# Antibody mutations at the interface with a MafI family immunity protein

## Sequences and site

Target, a MafI family immunity protein from Spirosomataceae (possibly a single domain): MLQMIMNSLDTDIFDLIFKCSSLGLPEKDSNDARSYLENNERGLAFDTLLTQIYEYDILIDGDIYRQIEAIARELSINAEDYAFITKLIRPNTY

Starting antibody Fv: VH: QVQLVESGGGLVKPGGSLRLSCAASGFTFSNSWMSWVRQAPGKGLEWVGRIKNKADGSTTDYAAPVKGRFTFSRDDSKNTLYLQMSSLKTEDTALYYCTTAELDEDEPRGYTTYWGQGTLVTVSS VL: DIQMTQSPSSLSASVGDRVTITCRASQSIVDLLNWYQQKPGKAPKFLIYAASNLAGGVPSRFRGSGSGTDFTLTISSLQPEDFATYYCQQVFELPLTFGQGTKVEIK

Predicted complex (target, then binder):
Amino acid sequence: MLQMIMNSLDTDIFDLIFKCSSLGLPEKDSNDARSYLENNERGLAFDTLLTQIYEYDILIDGDIYRQIEAIARELSINAEDYAFITKLIRPNTY
Amino acid sequence: QVQLVESGGGLVKPGGSLRLSCAASGFTFSNSWMSWVRQAPGKGLEWVGRIKNKADGSTTDYAAPVKGRFTFSRDDSKNTLYLQMSSLKTEDTALYYCTTAELDEDEPRGYTTYWGQGTLVTVSS
Amino acid sequence: DIQMTQSPSSLSASVGDRVTITCRASQSIVDLLNWYQQKPGKAPKFLIYAASNLAGGVPSRFRGSGSGTDFTLTISSLQPEDFATYYCQQVFELPLTFGQGTKVEIK
Repeated sequence: MLQMIMNSLDTDIFDLIFKCSSLGLPEKDSNDARSYLENNERGLAFDTLLTQIYEYDILIDGDIYRQIEAIARELSINAEDYAFITKLIRPNTY
Repeated sequence: QVQLVESGGGLVKPGGSLRLSCAASGFTFSNSWMSWVRQAPGKGLEWVGRIKNKADGSTTDYAAPVKGRFTFSRDDSKNTLYLQMSSLKTEDTALYYCTTAELDEDEPRGYTTYWGQGTLVTVSS
Repeated sequence: DIQMTQSPSSLSASVGDRVTITCRASQSIVDLLNWYQQKPGKAPKFLIYAASNLAGGVPSRFRGSGSGTDFTLTISSLQPEDFATYYCQQVFELPLTFGQGTKVEIK
């Protein structure tokens, strides 16, 4: 019987996946990201999630972007490696 | 050509109420988020709040100084945005603009904003 | 809330001068910053979106730059029709907030 030990970073990534799913990311892609995380592949889970929200043009707000920044920092991912996500930030004018 | 025409401003005593209207034309009103921005005489611009279109949930967001006292609504069949003000204070004295944004279909992330000429609300004893 | 601080609050300049106005955000707004021009008795005019992109019909002497917290609006050669008050606005998160404005006077 396999048990997953979760920490605060895992919780933060699960929360981000949930929010992206709520914004319209298909359930298959949400489940794929969640599956990586359940197998201790935090980097793959995060990278897959960001790639998929970009692929589906899932618009995000500033709060979600700050969550992405915080998770990237904890994973030691350089800002240039996820800078493509800034194109998804919806201005609060439209 | 886009037009936004505000009306309903006037002189009102503190504690009073007033309803502003914004008549819109020249764009698809039902697809747009609408906002109110105010400017006190001789002062800067202050965002008052925003109402989203139906497709995005028709939700409203208000700046803290007006929350609980101002209510936005819209009638898409009349292309009209409304601002109901209650419990007015002297600090609500301002020119009230309605505003909207329109996406530029040919330019990624491109948009423009349109503004009416404003309607003056004076709250004075 | 994100505070936007403009500097200077006012300035006087001659026709042909290079004018620079700064806008500082209290926290990062990426590049989600607008610039507006407002002449007395008129509604604000949209100049720049996403920190550096000129809105349609805006003369090329206007330039926006910056990202994160520090932004500038530059007028490369001030014209008589450019006397106005300029506002920055962040659109990254609610509440939307404007700078206090910079009044540009032509001498």

The site comprised the target's helical residues Gly62, Asp63, Tyr65, Arg66 and Lys87, together with loop residues Asp61 and Ile89 through Tyr94. Antibody positions are labelled HC (heavy chain) or LC (light chain) and numbered sequentially along each chain; unlabelled residues belong to the target. All structures, gains, losses and neutral effects described here were computed, not measured. Each variant was compared with the parent sequence, the best design up to that point.

## Light-chain loops around Pro91 and Asn92

Combining LC V30A, V91D, F92Q and L96K greatly reduced predicted binding. The original hydrophobic side chains had packed against Tyr65, Ile89, Pro91, Asn92 and their neighbours. The variant could not be placed reliably on the target, so no new contacts could be assigned. Putting polar and charged groups into this patch was a plausible cause.

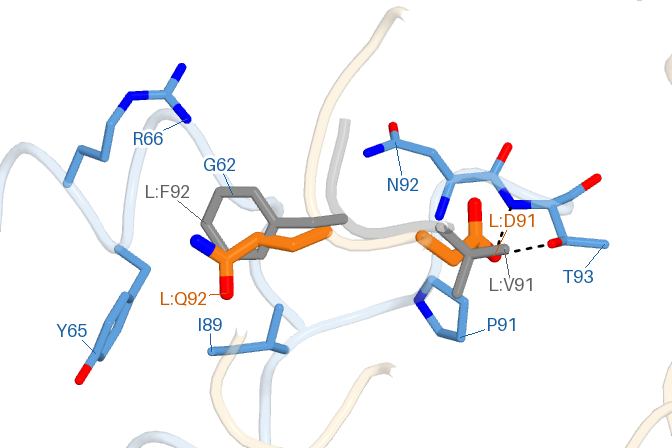
LC V91D and F92Q near Tyr65, Ile89, Pro91 and Asn92, with old side chains in gray, new ones in orange and target residues in blue. These views use one predicted model apiece and draw its polar contacts as dashes; some don't hold up in repeat predictions, and the text doesn't count them.

LC L96F alone also caused a large reduction in predicted binding. LC Leu96, in CDR3, had rested against Asn92, and with phenylalanine the binding mode became uncertain. The position may have lacked room for a rigid ring.

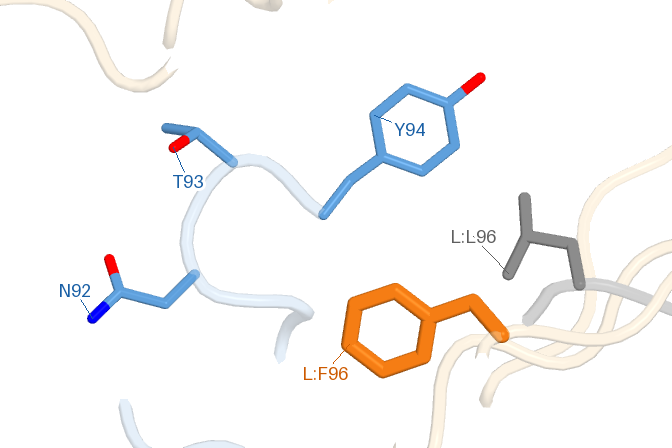
LC L96F beside Asn92, Thr93 and Tyr94.

With LC L32F, in CDR1, predicted binding improved. Leucine had packed against Ile89 and Pro91; phenylalanine kept both and reached Arg90, probably because its flat ring covered more of the loop. Backbone hydrogen bonds also appeared from LC Phe92 to Gly62 and from LC Leu94 to Asp63, while LC Val30 lost contact with Tyr65 and Thr86. This variant became the parent sequence.

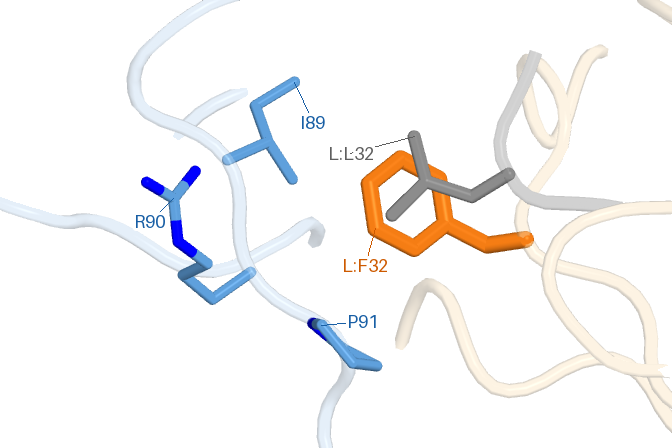
LC L32F beside Ile89, Arg90 and Pro91.

Pairing LC V91H with L94N sharply reduced predicted binding. LC His91 formed a hydrogen bond to Thr93 but lost valine's packing on Pro91, and LC Asn94 lacked leucine's backbone bond to Asp63. HC Arg50 also lost its bond to the Asn92 side chain. The new polar contact apparently did not offset these losses.

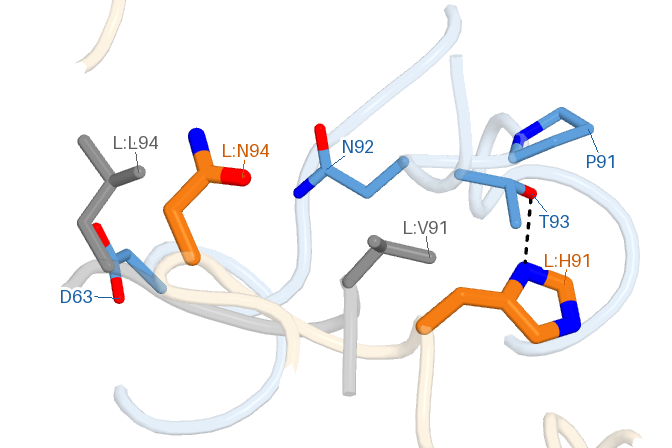
LC V91H and L94N near Asp63, Pro91, Asn92 and Thr93.

## Heavy-chain loops and the Arg66 edge

HC S32A left predicted binding essentially unchanged, and the parent sequence was retained. Neither serine nor alanine at this CDR1 position made steady contact with the target.

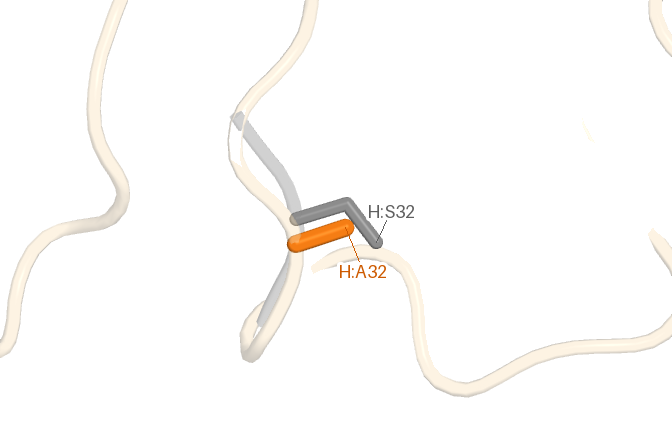
HC S32A, with no target residue close enough to be drawn.

Predicted binding was reduced by HC L103Y, in CDR3. Both side chains packed against Tyr94, but the surroundings shifted. HC Ser35 and HC Arg50 gained contacts with Tyr94, while HC Arg50 lost its bond to the Asn92 backbone, HC Trp33 left Asn92 and HC Ala101 left Thr93. The larger ring may have displaced the target's tail.

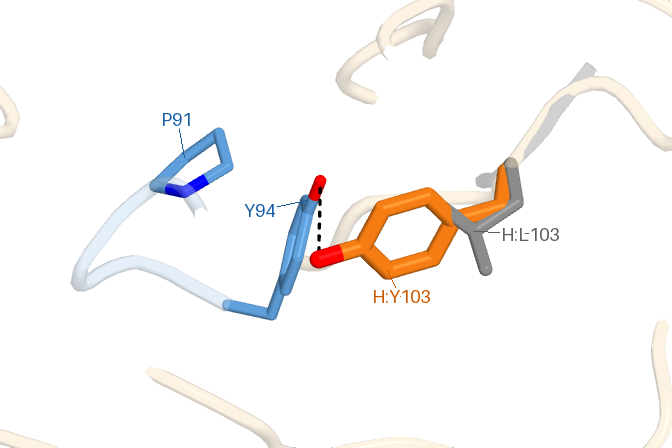
HC L103Y near Pro91 and Tyr94.

LC S28D, in CDR1, made no appreciable difference to predicted binding. The position bonded to Arg66 through its backbone before and after, and the added negative charge formed no salt bridge.

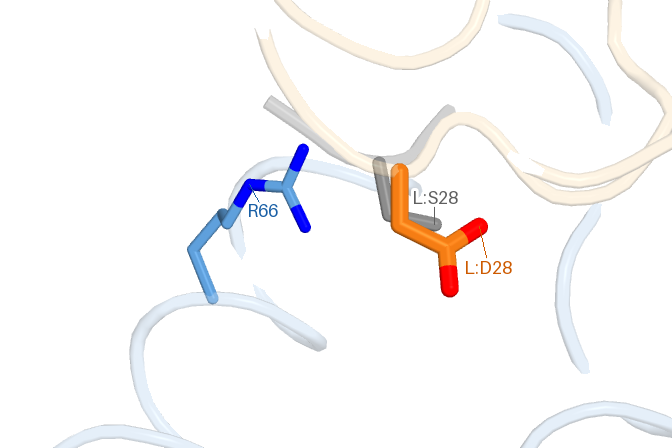
LC S28D beside Arg66.

Predicted binding was likewise unchanged with LC S28N. The same bond to Arg66 persisted, as expected for a contact that needed only the backbone. Neither mutation at this position was carried forward.

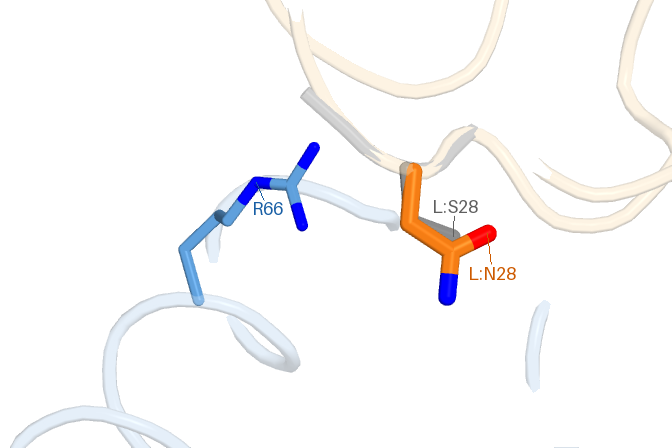
LC S28N beside Arg66.

A variant carrying HC A101V, R109G and T113E with LC L94F showed much reduced predicted binding. HC Val101 added Tyr94 to alanine's contact with Thr93, the other HC replacements only grazed the target, and LC Phe94 kept leucine's contacts. However, HC Arg50 lost its hydrogen bonds to Asn92. Added bulk nearby may have disturbed them, though no single mutation could be blamed.

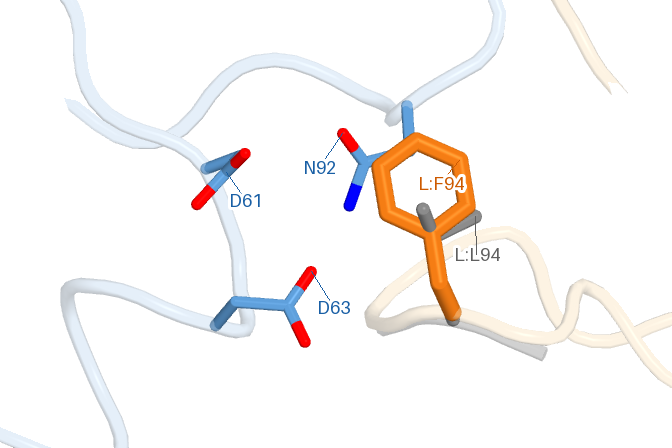
LC L94F near Asp61, Asp63 and Asn92.

## The Gly62–Arg66 helix and Ile89

HC Y111H together with LC F32Y, F92L and L96N reduced predicted binding substantially. HC His111 still met Pro91, and LC position 96 remained marginal. LC Tyr32 gained hydrogen bonds to the Thr86 and Ile89 backbone but gave up Arg90, while LC Leu92 lost phenylalanine's packing on Tyr65 and Arg66. Diminished ring packing may have outweighed the added bonds.

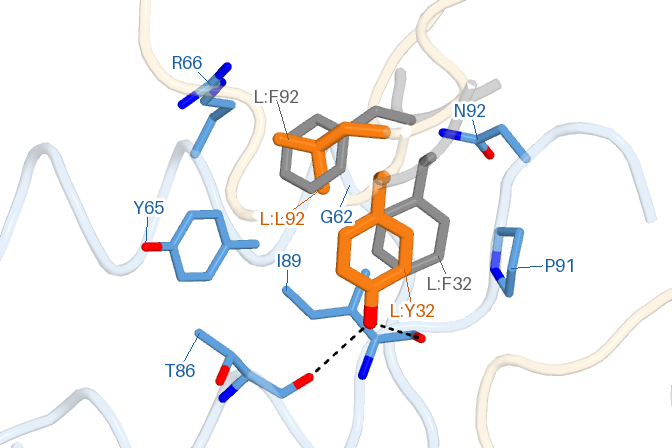
LC F92L and F32Y near Tyr65, Arg66, Thr86, Ile89 and Pro91.

LC F92D with E93K produced a large reduction in predicted binding. LC Phe92 had spanned Gly62, Tyr65, Arg66 and Ile89, and LC Glu93 had formed a salt bridge with Arg66. No dependable complex was modelled for the variant. Aspartate probably could not replace the ring's packing, and lysine may have repelled Arg66.

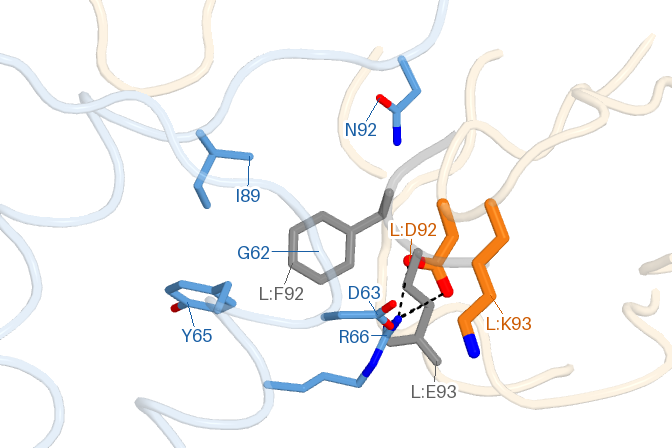
LC F92D and E93K near Gly62, Asp63, Tyr65, Arg66 and Ile89.

The combination of HC S32A and G110A with LC D31E and E93V improved predicted binding. Only LC position 93 touched the target steadily: valine packed against Gly62 and Asp63, replacing glutamate's contacts with Arg66. Elsewhere, HC Trp33 lost contact with Asn92 and LC Phe92 with Tyr65. A small neutral side chain may have suited the surface beside acidic Asp63, but its contribution was not isolated. The salt bridge was evidently dispensable, and all four mutations entered the parent sequence.

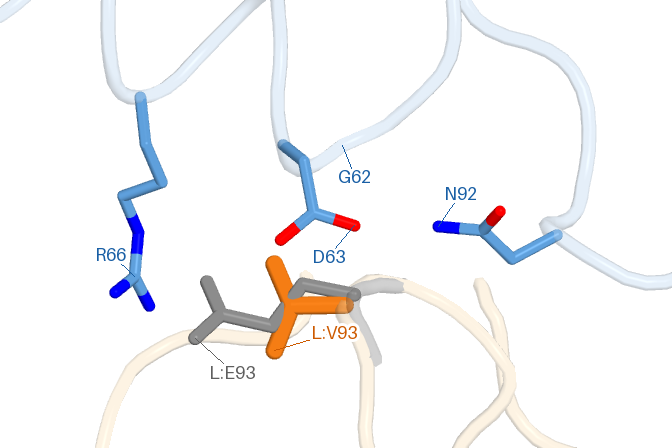
LC E93V near Gly62, Asp63, Arg66 and Asn92.

Adding HC S58Y and LC V30L improved predicted binding further. HC position 58, in CDR2, made no steady target contact in either form, and LC Leu30 just brushed Ile89 where valine had no stable contact. These contacts did not explain the gain. The variant became the parent sequence.

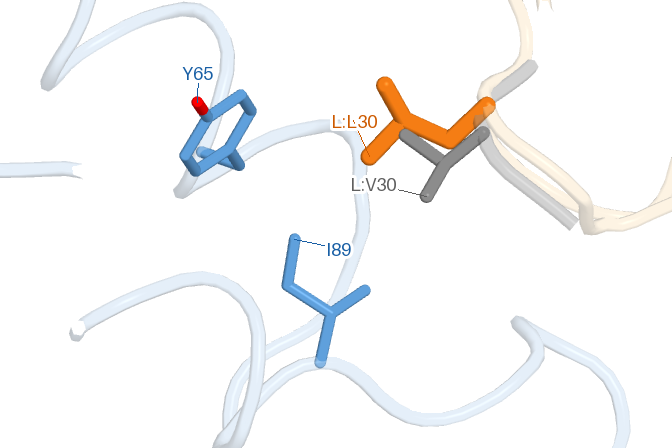
LC V30L near Tyr65 and Ile89.

## Contacts from both chains to the target's tail

Predicted binding was strongly reduced by HC Y111Q with LC L30H, V91G and L94N. HC Gln111 traded tyrosine's packing on Pro91 and Tyr94 for a hydrogen bond to Thr93. LC Gly91 kept the backbone bond to Asn92 but lost valine's packing on Pro91 and Thr93. LC Asn94 turned from Asn92 to Asp63, adding a hydrogen bond, and LC His30 met Tyr65. Uncovering Pro91 from both sides was a likely cost.

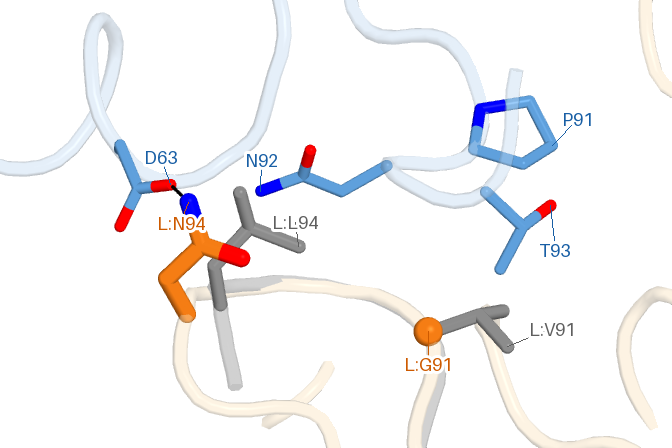
LC V91G and L94N near Asp63, Pro91, Asn92 and Thr93.

HC R50Q with LC F32W, V91S and V93Y also greatly reduced predicted binding. The mutations altered the hydrogen-bond partner of Asn92, the packing around Pro91 and the valine lying against Gly62, Asp63 and Arg66. The variant's position on the target was too uncertain to identify which change mattered.

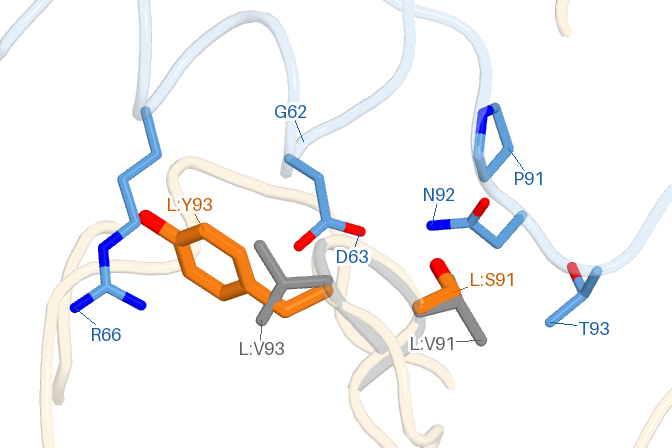
LC V93Y and V91S near Gly62, Asp63, Arg66, Pro91 and Thr93.

HC R50S and P108K, combined with LC F92L and L94I, reduced predicted binding. Unlike proline, HC Lys108 engaged the target, forming a salt bridge with Asp57 and further contacts with Leu59, Lys87 and Tyr94. LC Ile94 preserved leucine's contacts. However, HC Ser50 no longer bonded to Asn92, and LC Leu92 lost phenylalanine's packing on Arg66 and Ile89. The new peripheral contacts appeared insufficient to replace the central ones.

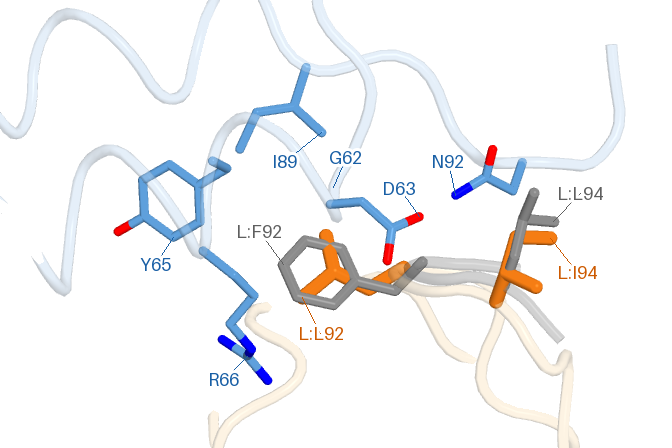
LC F92L and L94I near Gly62, Asp63, Arg66, Ile89 and Asn92.

## Final design

The best design carried HC S32A, S58Y and G110A and LC V30L, D31E, L32F and E93V. Its predicted binding was greatly improved over the starting antibody, and its interface was modelled with confidence.

Final sequence: VH: QVQLVESGGGLVKPGGSLRLSCAASGFTFSNAWMSWVRQAPGKGLEWVGRIKNKADGYTTDYAAPVKGRFTFSRDDSKNTLYLQMSSLKTEDTALYYCTTAELDEDEPRAYTTYWGQGTLVTVSS VL: DIQMTQSPSSLSASVGDRVTITCRASQSILEFLNWYQQKPGKAPKFLIYAASNLAGGVPSRFRGSGSGTDFTLTISSLQPEDFATYYCQQVFVLPLTFGQGTKVEIK

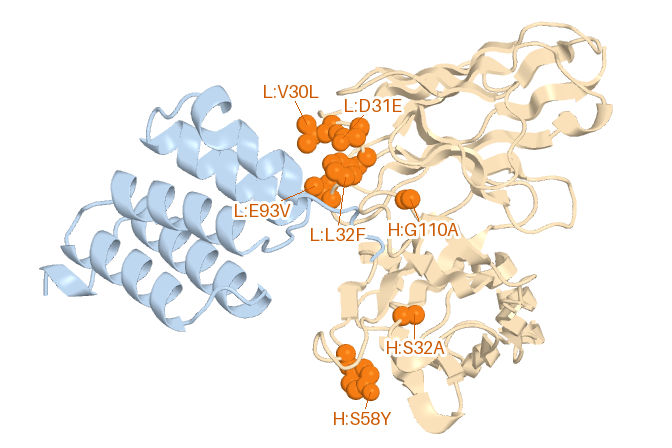
The final complex, with the target in pale blue, the antibody in pale orange and side chains that differ from the start as orange spheres.

## What the target wants from a binder

The predictions favored hydrophobic and aromatic cover over the Ile89–Tyr94 loop. LC Phe32 lay across Ile89, Arg90 and Pro91, and was the only mutation to improve predicted binding on its own. LC Val91 and HC Tyr111 covered Pro91, while HC Trp33, HC Ala101 and HC Leu103 packed against Thr93 or Tyr94. Asn92 was held by the long, hydrogen-bonding side chain of HC Arg50 and the backbone of LC Val91 and LC Phe92, with LC Leu94 packed alongside.

On the helix, the predictions favored an aromatic ring at LC position 92, linking Gly62 and Arg66 to Ile89, and were compatible with a small hydrophobic residue at LC position 93. LC Gln27 bonded to Arg66, and no salt bridge was required there. LC position 28 and HC position 32 tolerated the small replacements tested.

The predictions disfavored replacing leucine with an aromatic ring at LC position 96 or HC position 103. They also disfavored variants that replaced LC Val91, LC Phe92, HC Arg50 or HC Tyr111, although these were changed only in combinations. New hydrogen bonds or salt bridges did not rescue variants that gave up packing on Pro91 or the bonds from HC Arg50 to Asn92.